# Mutating a minibinder against a restriction enzyme domain

The target is a Type I restriction enzyme R protein N-terminal domain-containing protein from Bacteroidota.

Target sequence: MKKLNLPAYDYKLRKQGERFYIFDPVRRKWLLLTPEEWVRQHLLHYLMGQLGYPRGLITTETGLRYNGMQRRSDLLVRDAQGAPYLLAECKAPEVALTEAVFRQVSAYNHIIKAPLLLISNGLQHFCCRFEQEHERWHFLPEIPPVGGVKKLPVGAAFFRYRSFRNGKY

Starting minibinder: MLTKEEKFDQAFLSLVKFLLKNGKIYFDIDELEEMKKLAKELLKSNKTAEEFAKEFLSKLGVDFDEEFLKKAEEFYKKFQ

Computed backbone of the complex, before any changes:
Amino acid sequence: MKKLNLPAYDYKLRKQGERFYIFDPVRRKWLLLTPEEWVRQHLLHYLMGQLGYPRGLITTETGLRYNGMQRRSDLLVRDAQGAPYLLAECKAPEVALTEAVFRQVSAYNHIIKAPLLLISNGLQHFCCRFEQEHERWHFLPEIPPVGGVKKLPVGAAFFRYRSFRNGKY
Amino acid sequence: MLTKEEKFDQAFLSLVKFLLKNGKIYFDIDELEEMKKLAKELLKSNKTAEEFAKEFLSKLGVDFDEEFLKKAEEFYKKFQ
Repeated sequence: MKKLNLPAYDYKLRKQGERFYIFDPVRRKWLLLTPEEWVRQHLLHYLMGQLGYPRGLITTETGLRYNGMQRRSDLLVRDAQGAPYLLAECKAPEVALTEAVFRQVSAYNHIIKAPLLLISNGLQHFCCRFEQEHERWHFLPEIPPVGGVKKLPVGAAFFRYRSFRNGKY
Repeated sequence: MLTKEEKFDQAFLSLVKFLLKNGKIYFDIDELEEMKKLAKELLKSNKTAEEFAKEFLSKLGVDFDEEFLKKAEEFYKKFQ
């Protein structure tokens, strides 16, 4: 599998016939190992292990609908009250992250209503926060750790000071 | 396989991500489109990599830091 720009972790692989499977600790299932699933599992472990997001608040099962031939690459983090908090769209590493991907995820998020969006192909990661006062998605320099949307990096905050932080993140 | 436009978008996002992480710019998704349009306009001009980098960063209000100039020049050379 391709080396990612995400921390290595102790992933579990299983071979069955000619196919490889990777263990998903959130769903407690063996999933077919694809490049996209490779990214999702690495991002999942980064969120839990480095950024402190609780496993019990993360769902790797996807949104309201699948067509019968495609699975959406969703990862949803909920806050302590069970409300949607961060929606991640995972792509295979060879897929370019483009503006269209952001628009697609934001359109789907109209149903989910998470205040944070994350787009990743395992090599590049972009996180956006919804700014209520201007009703716009703006980019964050980093994926925030659990409980960490309380402060922006110094450079990123100075232009708009605190207009998008009228409440707690 | 990536299209030419997708390769451009990927490289452009990498450049602006670098600027964002270093705290030099702040933008939303619509502003990203405006920055991309600016980059495309400058690429159509008959400019050197240095001229592109200086004009692009100047129009974004980013200081002429040598590291940022180099990143912008590297982006330009990919699409020359």

Every structure and binding effect described here is inferred by computation, not observed in an experiment.

## The binder's loop

The first mutant, p.Phe27Tyr, scores below the starting design, which remains the incumbent. In the binder's loop, Phe27 lies against target Phe139, and their backbones share a hydrogen bond. With tyrosine, the binder cannot be placed reliably on the target. The added hydroxyl may be unwelcome in a greasy spot, but there is no trustworthy structure to confirm that.

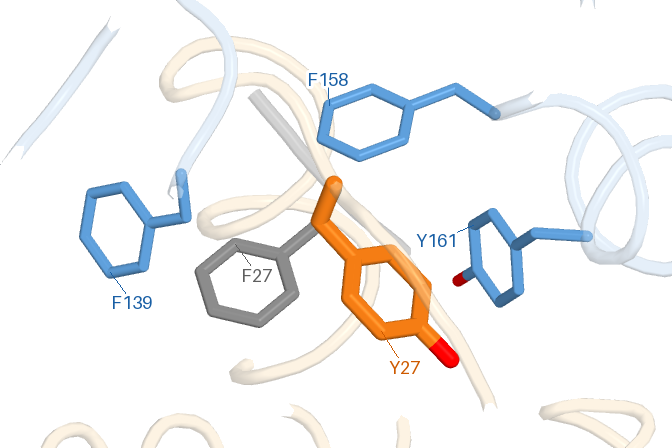
The p.Phe27Tyr site, with the old side chain in gray, the new one in orange, and target Phe139, Phe158 and Tyr161 in blue. Here and below, any dashes link polar atoms that lie close in one sampled model; the text counts only contacts that most of the models share.

Next door, p.Tyr26Ile is predicted to weaken binding and is dropped. Binder Tyr26 rests on target His138 and hydrogen-bonds to it. Isoleucine offers neither a flat ring nor a hydroxyl, though this mutant's placement is also too uncertain to show whether either loss is responsible.

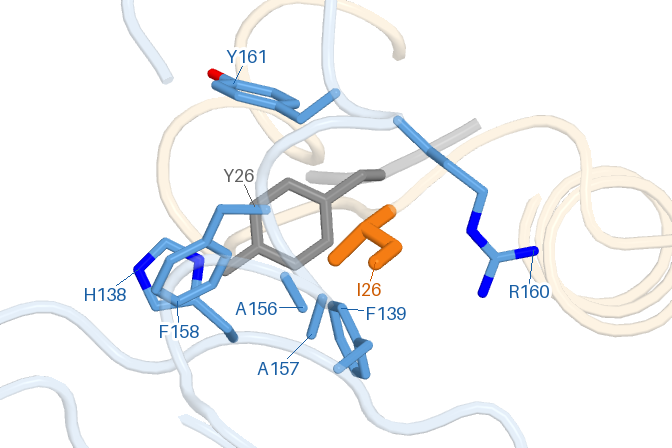
The p.Tyr26Ile site, with target residues including His138, Phe139 and Ala157.

## The first helix

Predicted affinity increases with p.Asp9Glu, and this mutant becomes the incumbent. Both aspartate and glutamate lean on target Thr98, but glutamate carries the same charge one carbon farther out. Elsewhere, binder Tyr26 now reaches target Ala157 and binder Leu32 reaches target Phe102, while binder Leu13 leaves target Thr98. The benefit may come from this adjusted packing more than from position 9 itself.

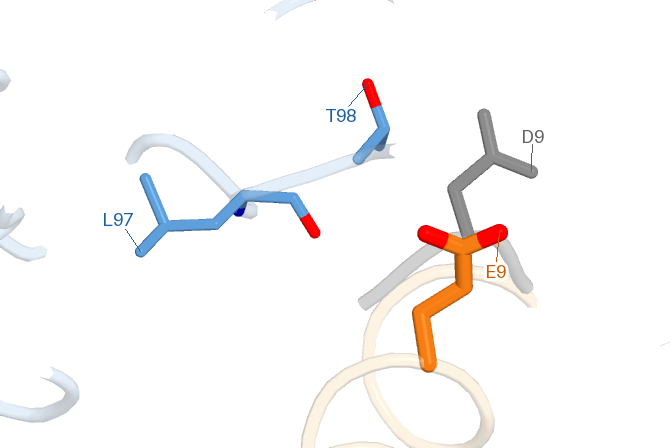
The p.Asp9Glu mutation beside target Leu97 and Thr98.

## Where the loop meets the second helix

Back in the loop, p.Tyr26Asn is computed to be unfavorable, so tyrosine stays. The incumbent's Tyr26 lies against target Pro153 and Ala157. Asparagine trades that packing for a hydrogen bond to target His138, the binder shifts, and its Leu32 loses target Phe102. In this background, the polar contact apparently does not repay the lost nonpolar ones.

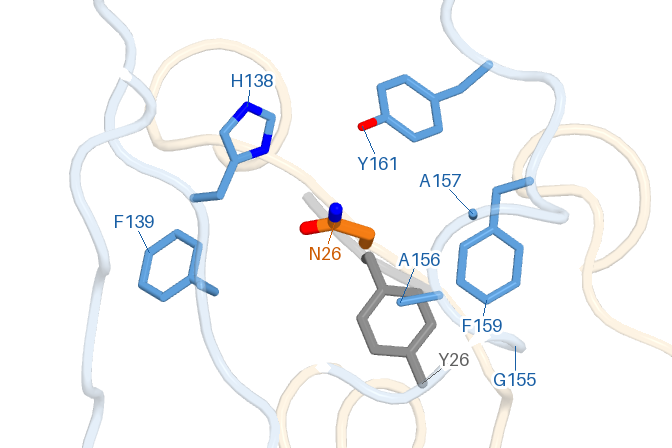
The p.Tyr26Asn site, with target residues including His138, Ala156 and Ala157.

Shortening an acid in the second helix with p.Glu31Asp decreases predicted affinity, and the incumbent stands. Binder Glu31 only grazes target Phe158 and Phe159, whereas aspartate settles against Phe159. The binder also moves, and its Tyr26 separates from target Ala157. That movement, or the cost of pressing a charge against a nonpolar ring, could account for the drop here.

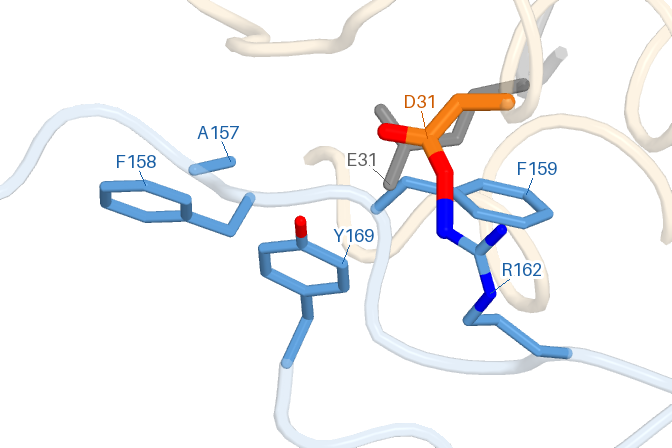
The p.Glu31Asp site, with target residues including Ala157, Phe158 and Phe159.

The p.Ile29Leu mutant scores far above the incumbent and takes its place. At the start of the second helix, binder Ile29 touches target Phe102, Arg103, Trp137 and Phe139. Leucine keeps the packing on Phe102, Arg103 and Phe139, while the contact with Trp137 becomes a hydrogen bond between backbones.

The two side chains are isomers, which points to shape. Isoleucine branches right beside the backbone, whereas leucine branches one carbon farther out and generally suits helices better. Moving the branch plausibly lets the main chains pair while the side chain stays against the target's aromatic rings.

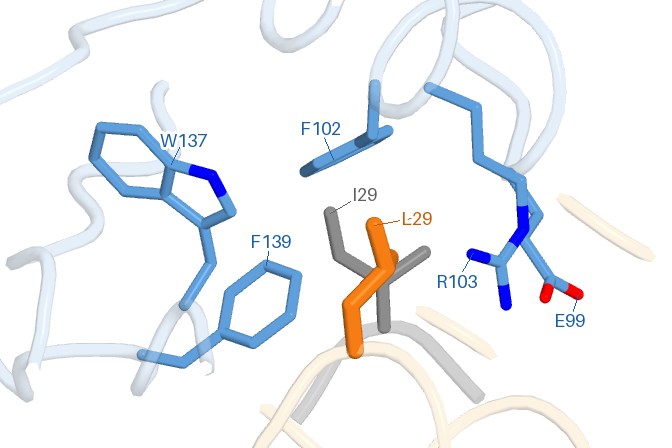
The p.Ile29Leu mutation among target Glu99, Phe102, Arg103, Trp137 and Phe139.

One residue along, p.Asp30Gln is predicted to weaken binding and is not kept. Binder Asp30 forms salt bridges with target Arg103 and Arg136, but glutamine finds no lasting partner on the target. Its neutral amide cannot offset an arginine's positive charge, so losing the negative charge is the likely cost.

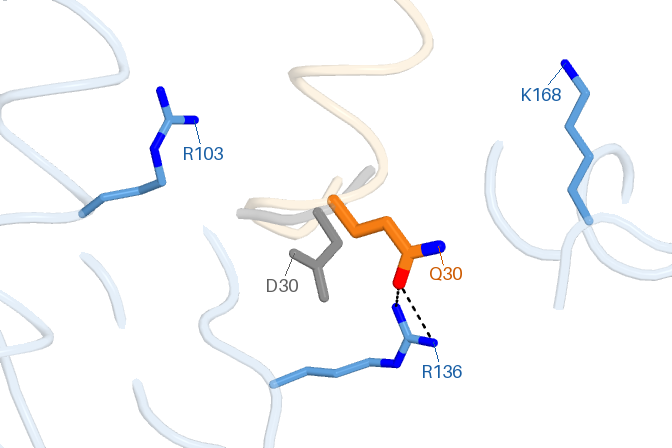
The p.Asp30Gln mutation with target Arg103, Arg136 and Lys168.

Tried again with Leu29 in the binder, p.Tyr26Asn scores level with the incumbent, which stays. Here tyrosine touches target Pro153 and Phe158, and asparagine touches target Ala156 instead. The earlier shift and loss of contact at binder Leu32 do not recur, perhaps because the binder is now better anchored. A mutation's effect can depend on the sequence around it.

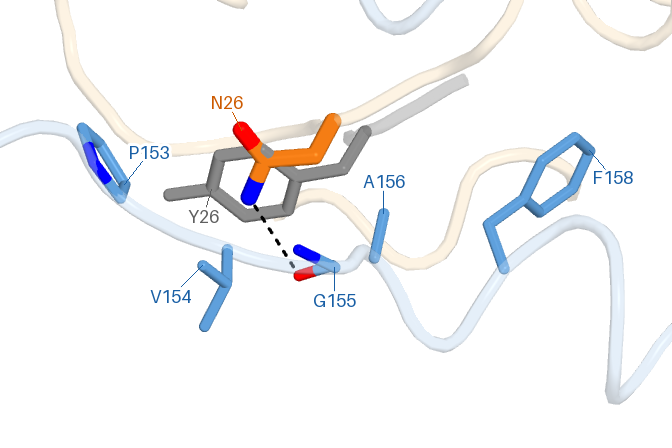
The p.Tyr26Asn site, with target residues including Pro153, Ala156 and Phe158.

A repeat of p.Glu31Asp leaves predicted affinity about the same and is not carried forward. Binder Glu31 now has a salt bridge with target Arg162. Aspartate keeps it, adds another with target Arg165, lies against target Phe158 and Tyr161, and makes a backbone hydrogen bond with the latter. Meanwhile, binder Glu9 comes close to the like charge of target Glu99. That repulsion might offset the gains, but the contacts do not settle why so much change achieves so little.

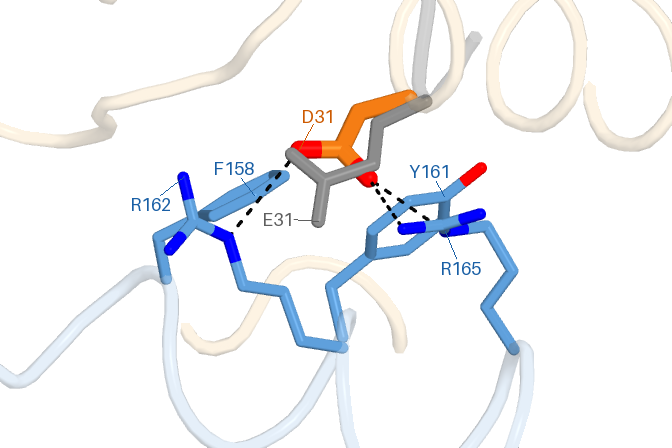
The p.Glu31Asp mutation with target Phe158, Tyr161, Arg162 and Arg165.

## Along the target's strands

In the binder's first helix, p.Lys17Gln is computed to be favorable and joins the incumbent. Like lysine, glutamine hydrogen-bonds to the backbone of target His125 and rests on target Phe126. The new contact appears a helical turn away, where binder Ser14 gains a hydrogen bond to target Gln124. A shorter, neutral side chain may do lysine's job at a lower cost in shedding water, while letting the helix settle against the target.

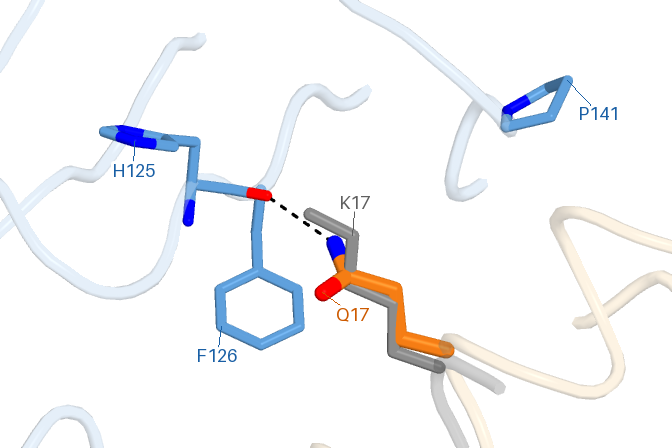
The p.Lys17Gln mutation beside target His125, Phe126 and Pro141.

The loop mutation p.Asp28Thr is computed to be roughly neutral, so aspartate is retained. Both residues sit against target Arg136 and His138, but threonine gives up the salt bridge to Arg136. Elsewhere, binder Glu31 pairs with target Arg162 and binder Leu38 meets target Tyr161. Either these additions compensate, or the original bridge contributes little.

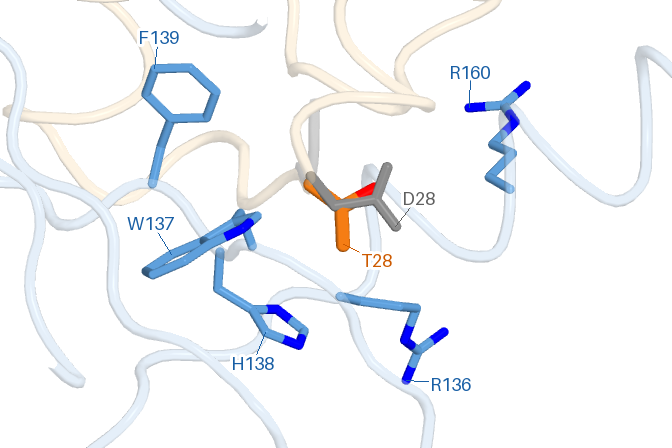
The p.Asp28Thr site, with target residues including Arg136, Trp137 and His138.

With p.Leu13Met, predicted affinity decreases sharply, and the mutant is discarded. Binder Leu13 reaches from the first helix to target Phe102 and Phe126, and methionine touches the same rings. However, binder Lys21 loses target Pro141 and binder Leu32 loses target Phe102, although binder Tyr26 gains target Phe158. The longer, more flexible methionine may fit less snugly than branched leucine and disturb the surrounding packing. Touching the same partners does not guarantee the same fit.

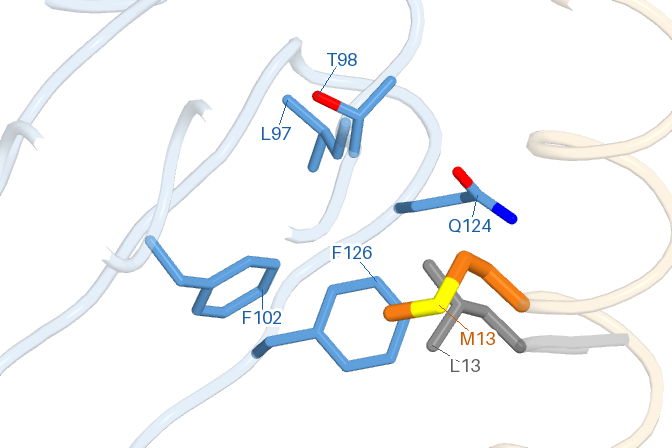
The p.Leu13Met mutation among target Leu97, Thr98, Phe102, Gln124 and Phe126.

## The second helix's acids and the N-terminus

Now that the binder carries Gln17, p.Glu31Asp comes up again and scores on a par with the incumbent, which is kept. Glutamate lies against target Phe159 and Arg160 and forms a salt bridge with the latter, while aspartate pairs with target Arg162 instead. Binder Glu33 gains a bridge to target Arg103, and binder Tyr26 loses target Gly155. With several arginines available, one charge pairing seems about as useful as another.

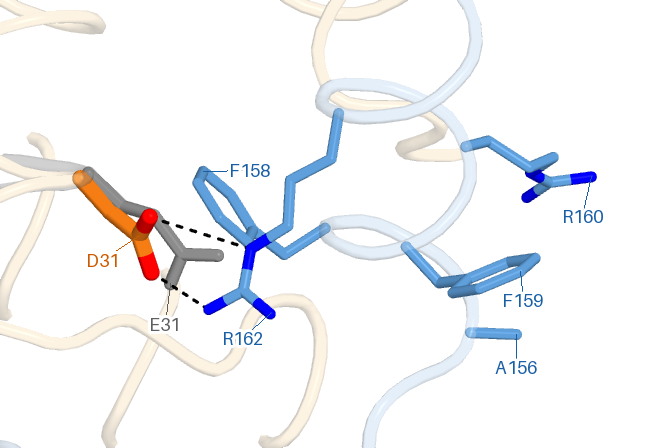
The p.Glu31Asp site, with target residues including Phe159, Arg160 and Arg162.

Reversing a charge with p.Glu33Lys has little effect on predicted binding, and glutamate stays. Binder Glu33 touches target Glu99, putting two negative charges close together. Lysine keeps the contact and removes the repulsion, so the contacts alone do not explain the lack of gain. Water may already screen the two acids.

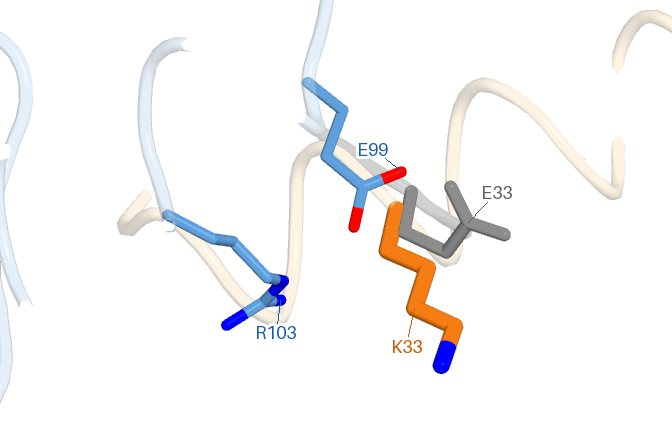
The p.Glu33Lys mutation with target Glu99 and Arg103.

Near the binder's N-terminus, p.Leu2Met scores about even with the incumbent and is set aside. Either side chain covers target Ala96, and the only contact lost is between binder Tyr26 and target Gly155. A loop residue resting on a small alanine probably faces looser demands on shape than binder Leu13, where the same substitution meets two aromatic rings.

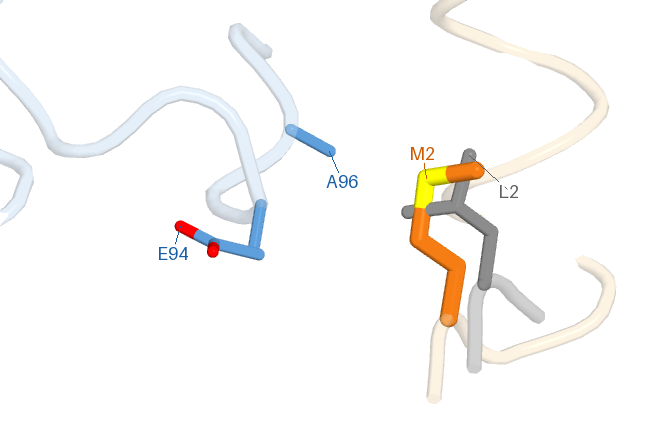
The p.Leu2Met mutation beside target Glu94 and Ala96.

## Around target Trp137

Predicted affinity holds steady with p.Leu29Met, so the incumbent keeps leucine. Methionine preserves the packing on target Phe102 and Phe139 and the backbone pairing with target Trp137. It also lies against target Ser106 and Trp137, and exchanges packing on target Arg103 for a backbone hydrogen bond. Leucine and methionine both lack isoleucine's branch beside the backbone and both pair with Trp137, which supports the idea that this pairing matters more than extra side-chain contact.

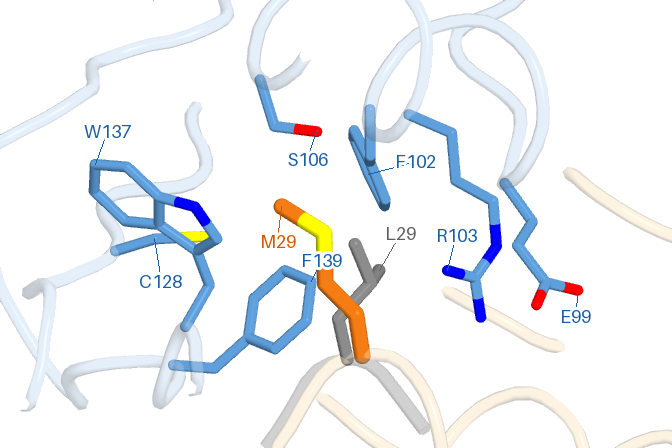
The p.Leu29Met site, with target residues including Phe102, Ser106, Trp137 and Phe139.

The p.Asp28Val mutation is predicted neither to strengthen nor to weaken binding appreciably, and it is not adopted. Valine still touches target Arg136 and His138 and adds Trp137, but cannot form the salt bridge. The binder shifts: its Leu32 trades target Phe139 for Glu99, its Ser14 loses target Gln124, and its Tyr26 loses target Gly155. The contacts do not show why these losses are tolerated, but as with threonine, the charge at position 28 appears dispensable.

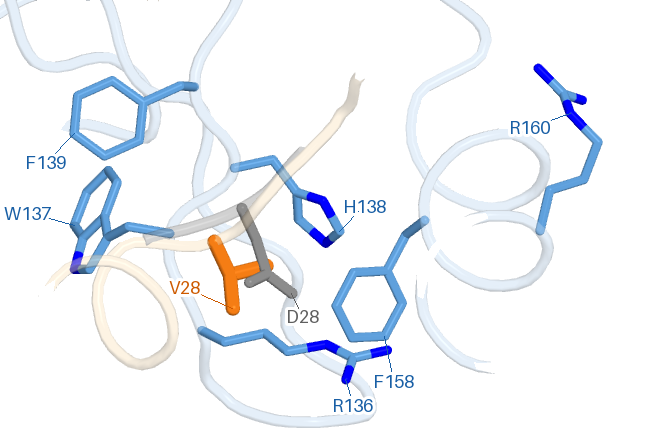
The p.Asp28Val site, with target residues including Arg136, Trp137 and His138.

## What this target wants from a binder

The best design overall carries p.Asp9Glu, p.Lys17Gln and p.Ile29Leu, and it scores far above the starting design.

Final minibinder: MLTKEEKFEQAFLSLVQFLLKNGKIYFDLDELEEMKKLAKELLKSNKTAEEFAKEFLSKLGVDFDEEFLKKAEEFYKKFQ

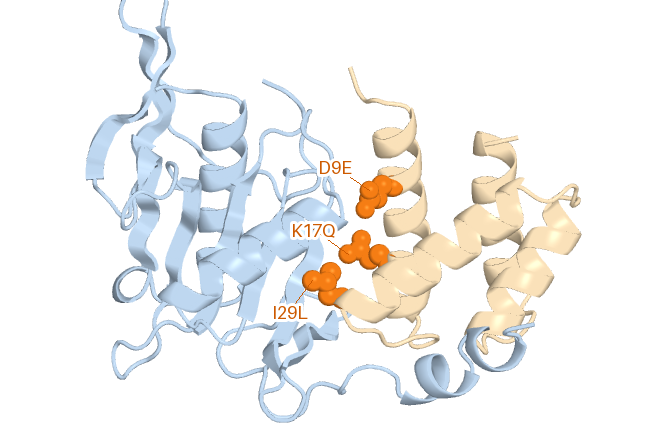
The whole final complex, with the target in pale blue, the binder in pale orange, and side chains that differ from the start as orange spheres.

The predictions favor a binder that covers target Phe102, Phe126 and Phe139 with well-fitted nonpolar side chains and pairs its backbone with the strand bearing target Trp137 and Phe139. That means leucine or methionine at binder position 29, leucine at 13 and phenylalanine at 27. Binder Leu20 and Leu32 extend this surface in the model, though neither is tested by mutation.

Around that core, the predictions favor glutamate over aspartate at binder position 9, glutamine over lysine at 17, and aspartate at 30 facing target Arg103. Binder positions 2, 28 and 33 tolerate the substitutions tried. Asparagine at 26 and aspartate at 31 are tolerated only in designs carrying Leu29, so tyrosine and glutamate are the safer choices there.

The computed results argue most strongly against methionine at binder position 13 and isoleucine at 29, and also against isoleucine at 26, tyrosine at 27 and neutral glutamine at 30. On this target, the largest predicted effects come from small changes in the shape of nonpolar side chains, while an extra salt bridge is no guarantee of a gain.